Interviewer: The target is a CheY-like chemotaxis protein from Flavobacterium, with this sequence: MLYRNILLIDDDREDAELFMEAVDQLNKNILLRWESSPQTALEELRGSDKLPELIFLDYNMPRINGLELLVSLKNDARLKDIPVVMISTPSADFMKSKIGQHNILAYISKPNSFGELLSQLDSLLQP

The starting minibinder is: SERERYMRKLFRMFPGDPSEPGVRIFANLVYKRYGTQAEQAASVRTFIAIAEQQGDHALAAAARELLRRIQ

In silico complex, binder last:
Amino acid sequence: MLYRNILLIDDDREDAELFMEAVDQLNKNILLRWESSPQTALEELRGSDKLPELIFLDYNMPRINGLELLVSLKNDARLKDIPVVMISTPSADFMKSKIGQHNILAYISKPNSFGELLSQLDSLLQP
Amino acid sequence: SERERYMRKLFRMFPGDPSEPGVRIFANLVYKRYGTQAEQAASVRTFIAIAEQQGDHALAAAARELLRRIQ
């Protein structure tokens, strides 16, 4: 198990609930925290002594998109080295064209089924 | 309605497989979202109606079995 403390940043409650259930099905020992507000997530990360080992970051958030938050994370000396997985409604290839030079762990498309979600997460979380 | 929207999303995410693991995961999501037995039952009835409308009779039958266990 590579990651035990994971942060999900996604303002869509329904998507977050499906994500949390999928992580629970894969490994109940993973400590997953969900934050629906990118502003609050960034404030908490900047103020916290204990950082997550992995961040899942949704690109399609209505007020502040995930790219803006990613740039903020990568410009912070304490936060820039936390691995980030970007989740996008556009394809991962489209996302890569927008991300540019930022070093992230992976790009994934939002899944079309719960089984696809499990498969994506299994690949990332349980080598 | 919010219930109908969520149940349609769950139907799309669990297409065509009324397997025991799938039904259990669906039930967990309903129990997490809806706090009372009445709300849970109403939501499962909404899901059944959606599955029947879409012609997924196996999934509708599995959801009816879940409904009996809630009530």

Designer: Every structure and binding effect discussed here is computed, with nothing measured.

Interviewer: Is Y6->N in the binder tolerated without loss of affinity?

Designer: No, predicted affinity falls sharply. Y6, in the first helix, rests against target E14 and hydrogen-bonds to target E17. With asparagine, no reliable bound arrangement emerges, perhaps because it is too small to replace the ring. The start remains the incumbent.

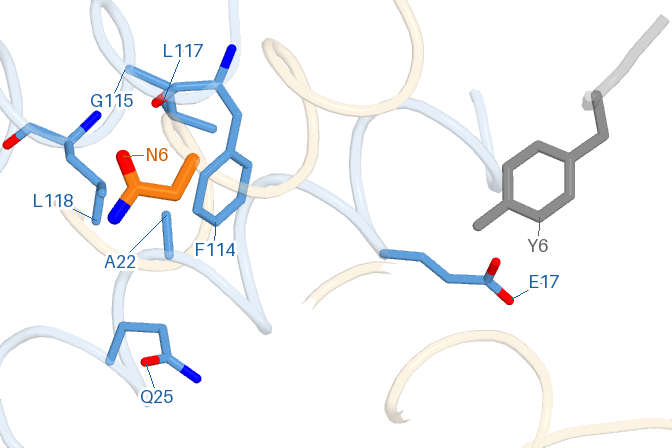
Y6->N, overlaid on the earlier pose, with the old side chain gray, the new one orange and target residues, including E17 and F114, blue. The close-ups each come from a single predicted structure, whose polar contacts are dashed; only those that persist from model to model count as bonds in the text.

Interviewer: Do Y6->F and P21->E together weaken or strengthen the grip?

Designer: They strengthen the predicted grip, and this design becomes the incumbent. F6 still lies against target E14, without the hydrogen bond. The binder's new E21, in the second helix, grazes target Q25. Binder R5, L10 and P15 gain packing on target E14, L18 and S113 respectively, while binder K9 loses its salt bridge to E14. Neither substitution can take the credit alone.

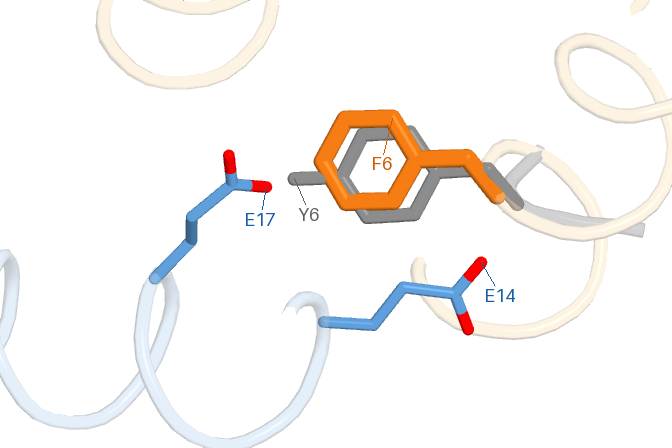
Y6->F beside target E14 and E17.

Interviewer: What is your best estimate for Q37->R with H57->F?

Designer: Binding weakens, by this estimate, so both are dropped. These positions, in the binder's third and fourth helices, make no lasting target contact before or after, which leaves the decline unexplained.

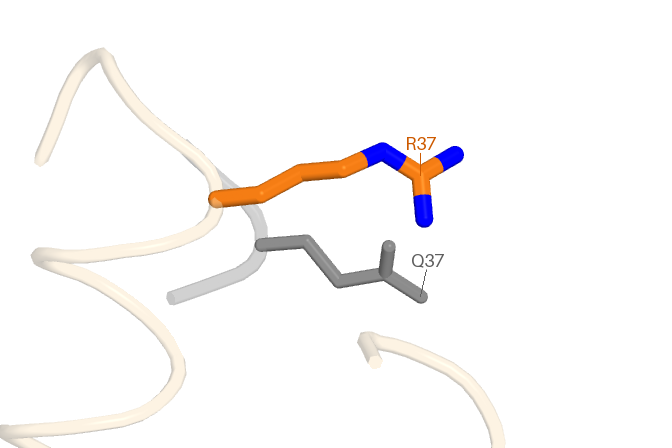
Q37->R, with no target residue near enough to draw.

Interviewer: Is T46->V harmful or helpful?

Designer: Neither, according to the prediction. Valine swaps a hydroxyl for a methyl in the third helix, and neither residue engages the target. The incumbent stays.

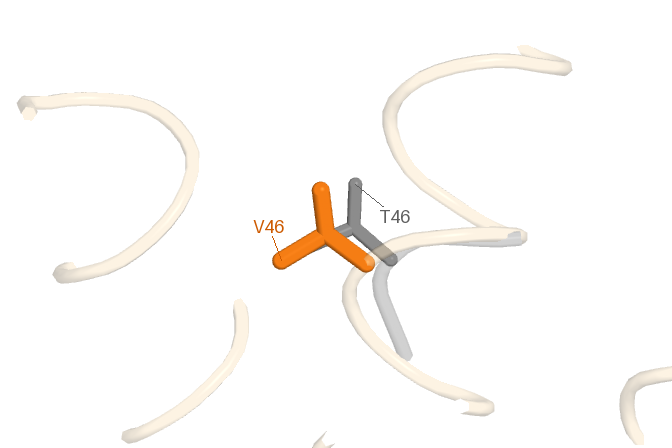
T46->V, with no target residue in drawing range.

Interviewer: Y31->R with R69->K would impair recognition of the target. True?

Designer: Not true; predicted recognition stays steady. Old and new side chains, in the binder's second and fourth helices, all lack steady contact with the target. Neither substitution is kept.

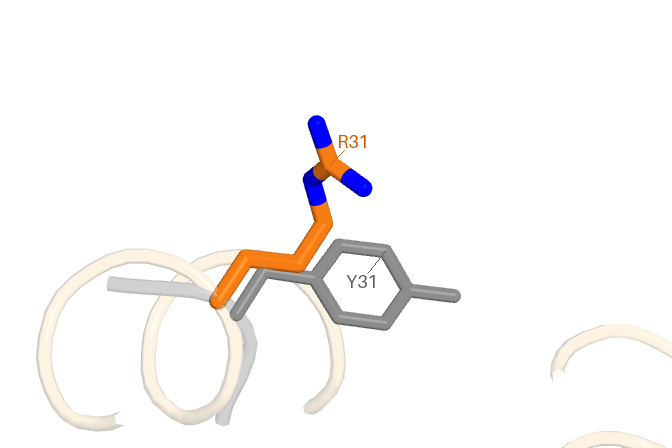
Y31->R, with no target residue close enough to show.

Interviewer: Can the binder take N28->H without losing affinity?

Designer: No, it is predicted to lose affinity. N28, in the second helix, hydrogen-bonds to target E21. Histidine keeps that bond and adds packing there. Binder R33 gains a salt bridge to target E14, while binder R5 loses its packing on that residue. The bulkier ring may shift the fit, but the contacts give no clear cause. N28 stays.

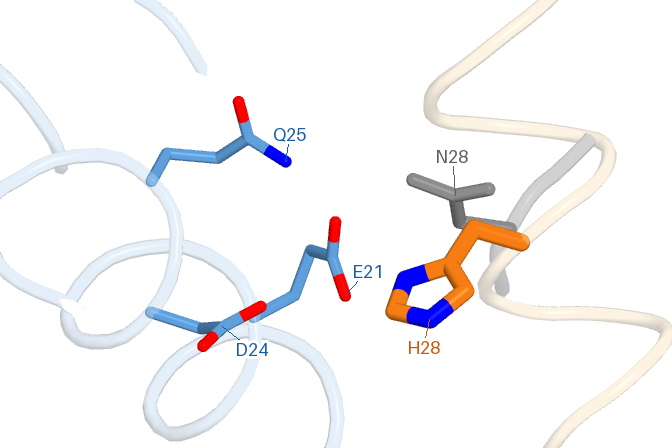
N28->H near target E21, D24 and Q25.

Interviewer: Does R33->E tighten or loosen the hold?

Designer: It loosens the predicted hold greatly. Binder R33, in the second helix, packs and forms a salt bridge with target E17, despite the like charge of target R13 nearby. Glutamate leaves no convincing pose, probably because it turns attraction to E17 into repulsion. We keep R33.

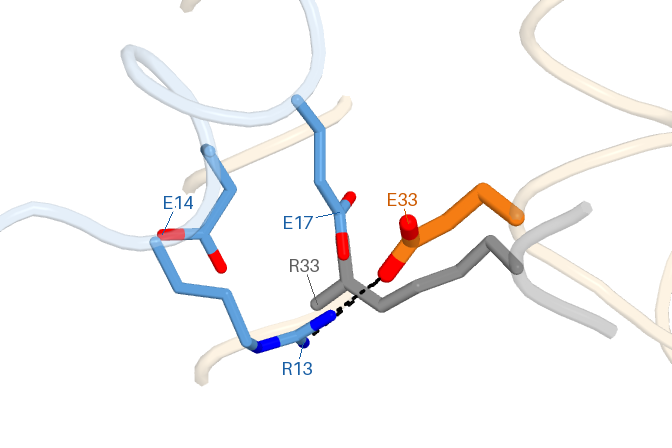
R33->E with target R13, E14 and E17.

Interviewer: How do you estimate F6->N affects binding?

Designer: It weakens it severely, by this estimate. F6 packs against target E14, and with asparagine the complex again becomes uncertain. Since phenylalanine manages without a hydroxyl, the missing ring is the likelier cause. F6 is retained.

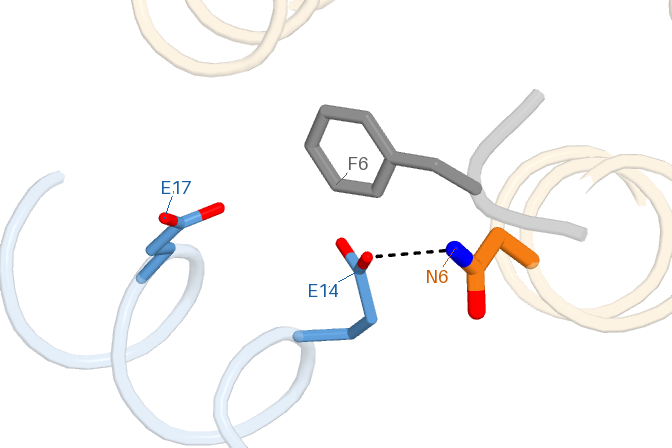
F6->N alongside target E14 and E17.

Interviewer: Does L29->R help or harm?

Designer: It appears very harmful in the prediction. Binder L29, in the second helix, nestles against target L18 and E21, and arginine yields no dependable pose. A positive charge might seem suited to this acidic surface, but the spot probably needs a compact, nonpolar side chain. L29 stays.

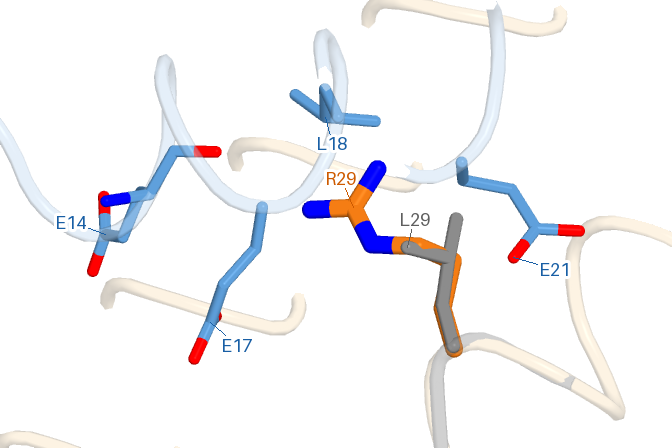
L29->R, overlaid on the earlier pose, with target E14, E17, L18 and E21.

Interviewer: Would F6->K with K32->Q impair recognition?

Designer: Yes, predicted recognition suffers badly. The pair removes the ring lying on target E14 and the second-helix lysine that forms salt bridges with target E21 and D24. No trustworthy pose remains. Either loss could be responsible, and the incumbent stands.

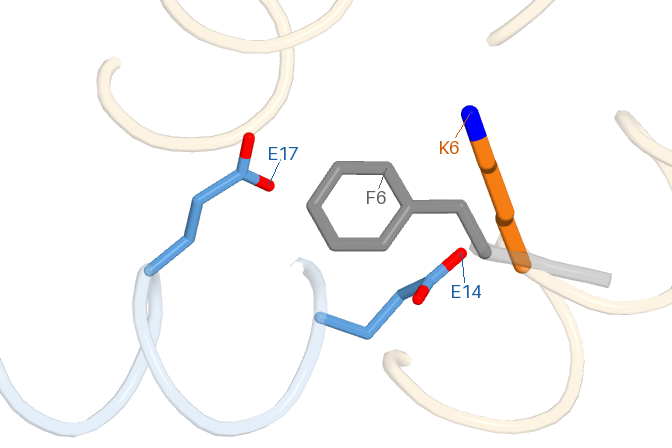
F6->K next to target E14 and E17.

Interviewer: Is P15->K tolerated?

Designer: Yes, and predicted affinity even improves greatly, making this the incumbent. P15, in the loop after the binder's first helix, touches target S113, whereas lysine has no stable contact. However, binder K9 regains its salt bridge to target E14, and binder L29 adds packing on target E17. Replacing the rigid proline may let the helices settle better, or the charge may suit the acidic target, but both are inferences.

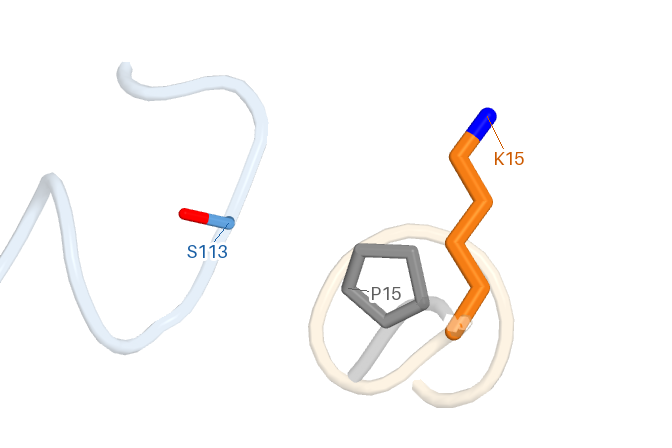
P15->K near target S113.

Interviewer: Do F14->A and R33->M strengthen or weaken the grip?

Designer: They weaken the predicted grip substantially. Alanine, in the first helix, still touches target F114 but offers far less surface. Methionine packs on target E17 but cannot form the salt bridge. Binder K9, M13 and K32 lose contacts with target D12, L18 and E21 respectively. New contacts from binder L10, D17 and E21, to target F114, the G115 backbone and Q25, apparently don't compensate. The blame can't be divided, and both substitutions are dropped.

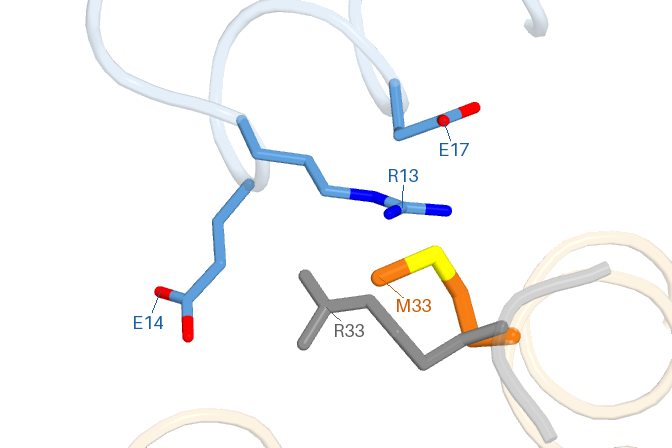
R33->M with target R13, E14 and E17.

Interviewer: And your estimate for L29->Y?

Designer: Much weaker binding, by this estimate. Leucine fits against target E17, L18 and E21, while tyrosine gives no reliable placement. Like arginine, it is larger and carries a polar end, which suggests a snug, greasy site. The incumbent keeps L29.

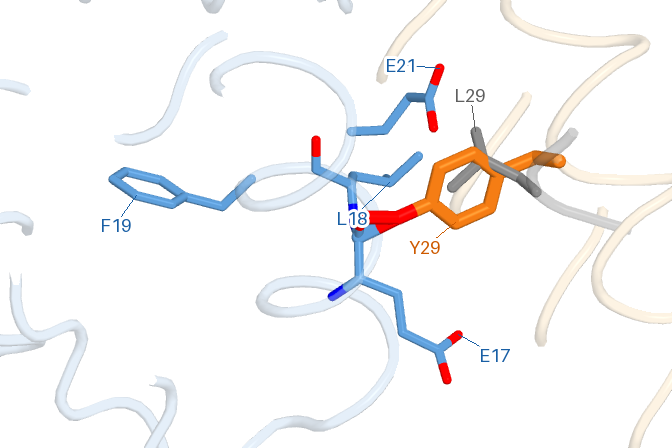
L29->Y among target E17, L18, F19 and E21.

Interviewer: Is K9->R helpful or harmful?

Designer: Neither, the prediction suggests. Binder K9, in the first helix, forms salt bridges with target D12, E14 and D15. Arginine retains only the bridge to D15, along with the packing on target E14 and L18. A long, positive side chain may matter more than the exact pairings. K9 stays.

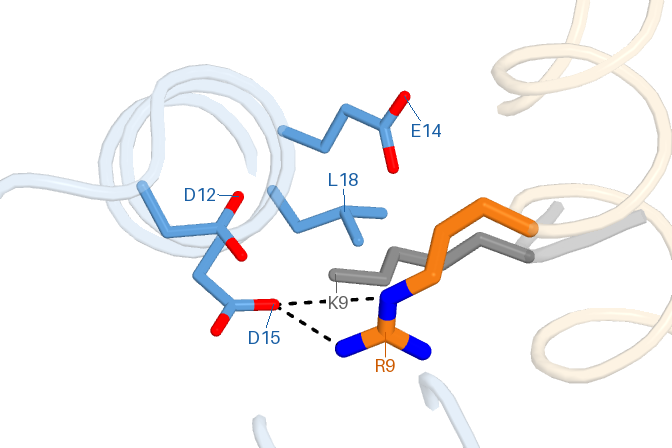
K9->R with target D12, E14, D15 and L18.

Interviewer: F6->Y would impair recognition. True?

Designer: Not true; predicted recognition holds about level. Tyrosine packs on target E14 and restores the hydrogen bond to target E17, while binder L29 loses its contact with E17. Either ring seems to serve, and F6 remains.

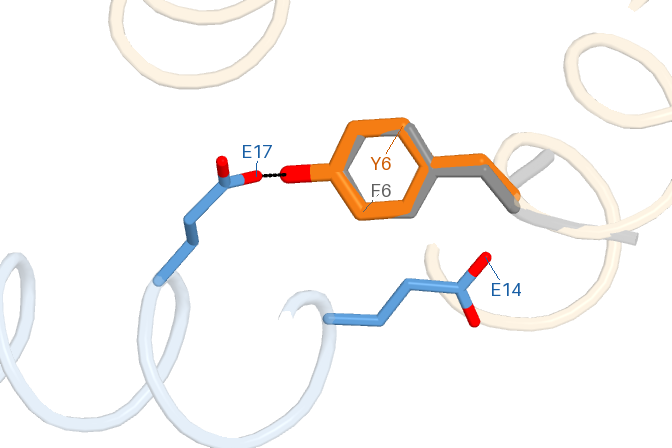
F6->Y beside target E14 and E17.

Interviewer: Are E21->P and T46->V in the binder tolerated together?

Designer: Yes, with predicted affinity about unchanged, so the incumbent stays. Neither position holds a steady target contact before or after. Reverting position 6 or 21 thus makes little difference in this background, leaving the source of their earlier joint gain unclear.

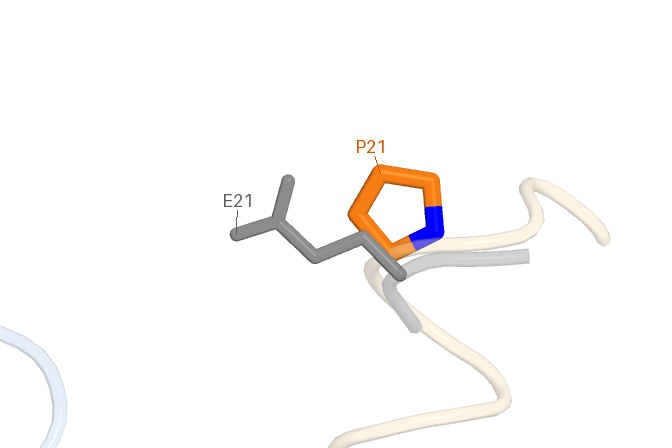
Binder E21->P, with no target residue near enough to draw.

Interviewer: Which design is best overall?

Designer: The one carrying Y6->F, P15->K and P21->E, which is predicted to bind far better than the start: SERERFMRKLFRMFKGDPSEEGVRIFANLVYKRYGTQAEQAASVRTFIAIAEQQGDHALAAAARELLRRIQ

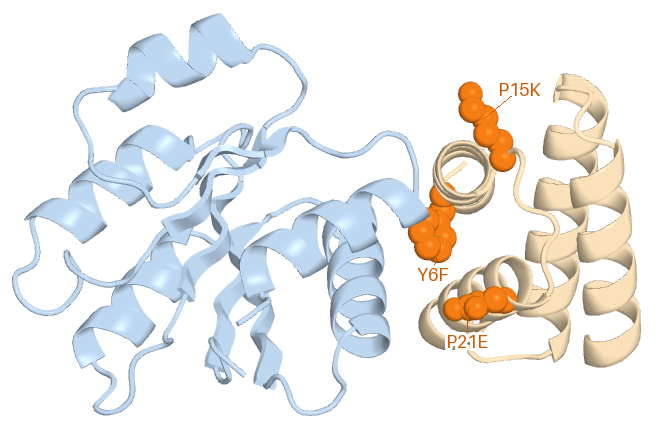
The whole final complex, target pale blue and binder pale orange, with side chains that differ from the start as orange spheres.

Interviewer: What does this target want from a binder?

Designer: The predictions favor nonpolar packing on target L18 and F114, with positive charges facing the surrounding acids. Binder L10, M13, F14, I25 and L29 supply that packing, and M13 adds a backbone hydrogen bond to F114. Most of these go untested individually, but position 29 clearly prefers leucine to arginine or tyrosine.

For the acids, the predictions favor an aromatic ring at binder position 6 against target E14, lysine or arginine at 9 near target D12, E14 and D15, and arginine at 33 for target E17. Binder R5 also pairs with target E14, while N28 and K32 meet target E21. In the loop, lysine at 15 does much better than proline.

They argue against losing the ring at 6, enlarging 29, putting histidine at 28 or placing a negative charge at 33. The substitutions tried in the third and fourth helices offer no predicted gain.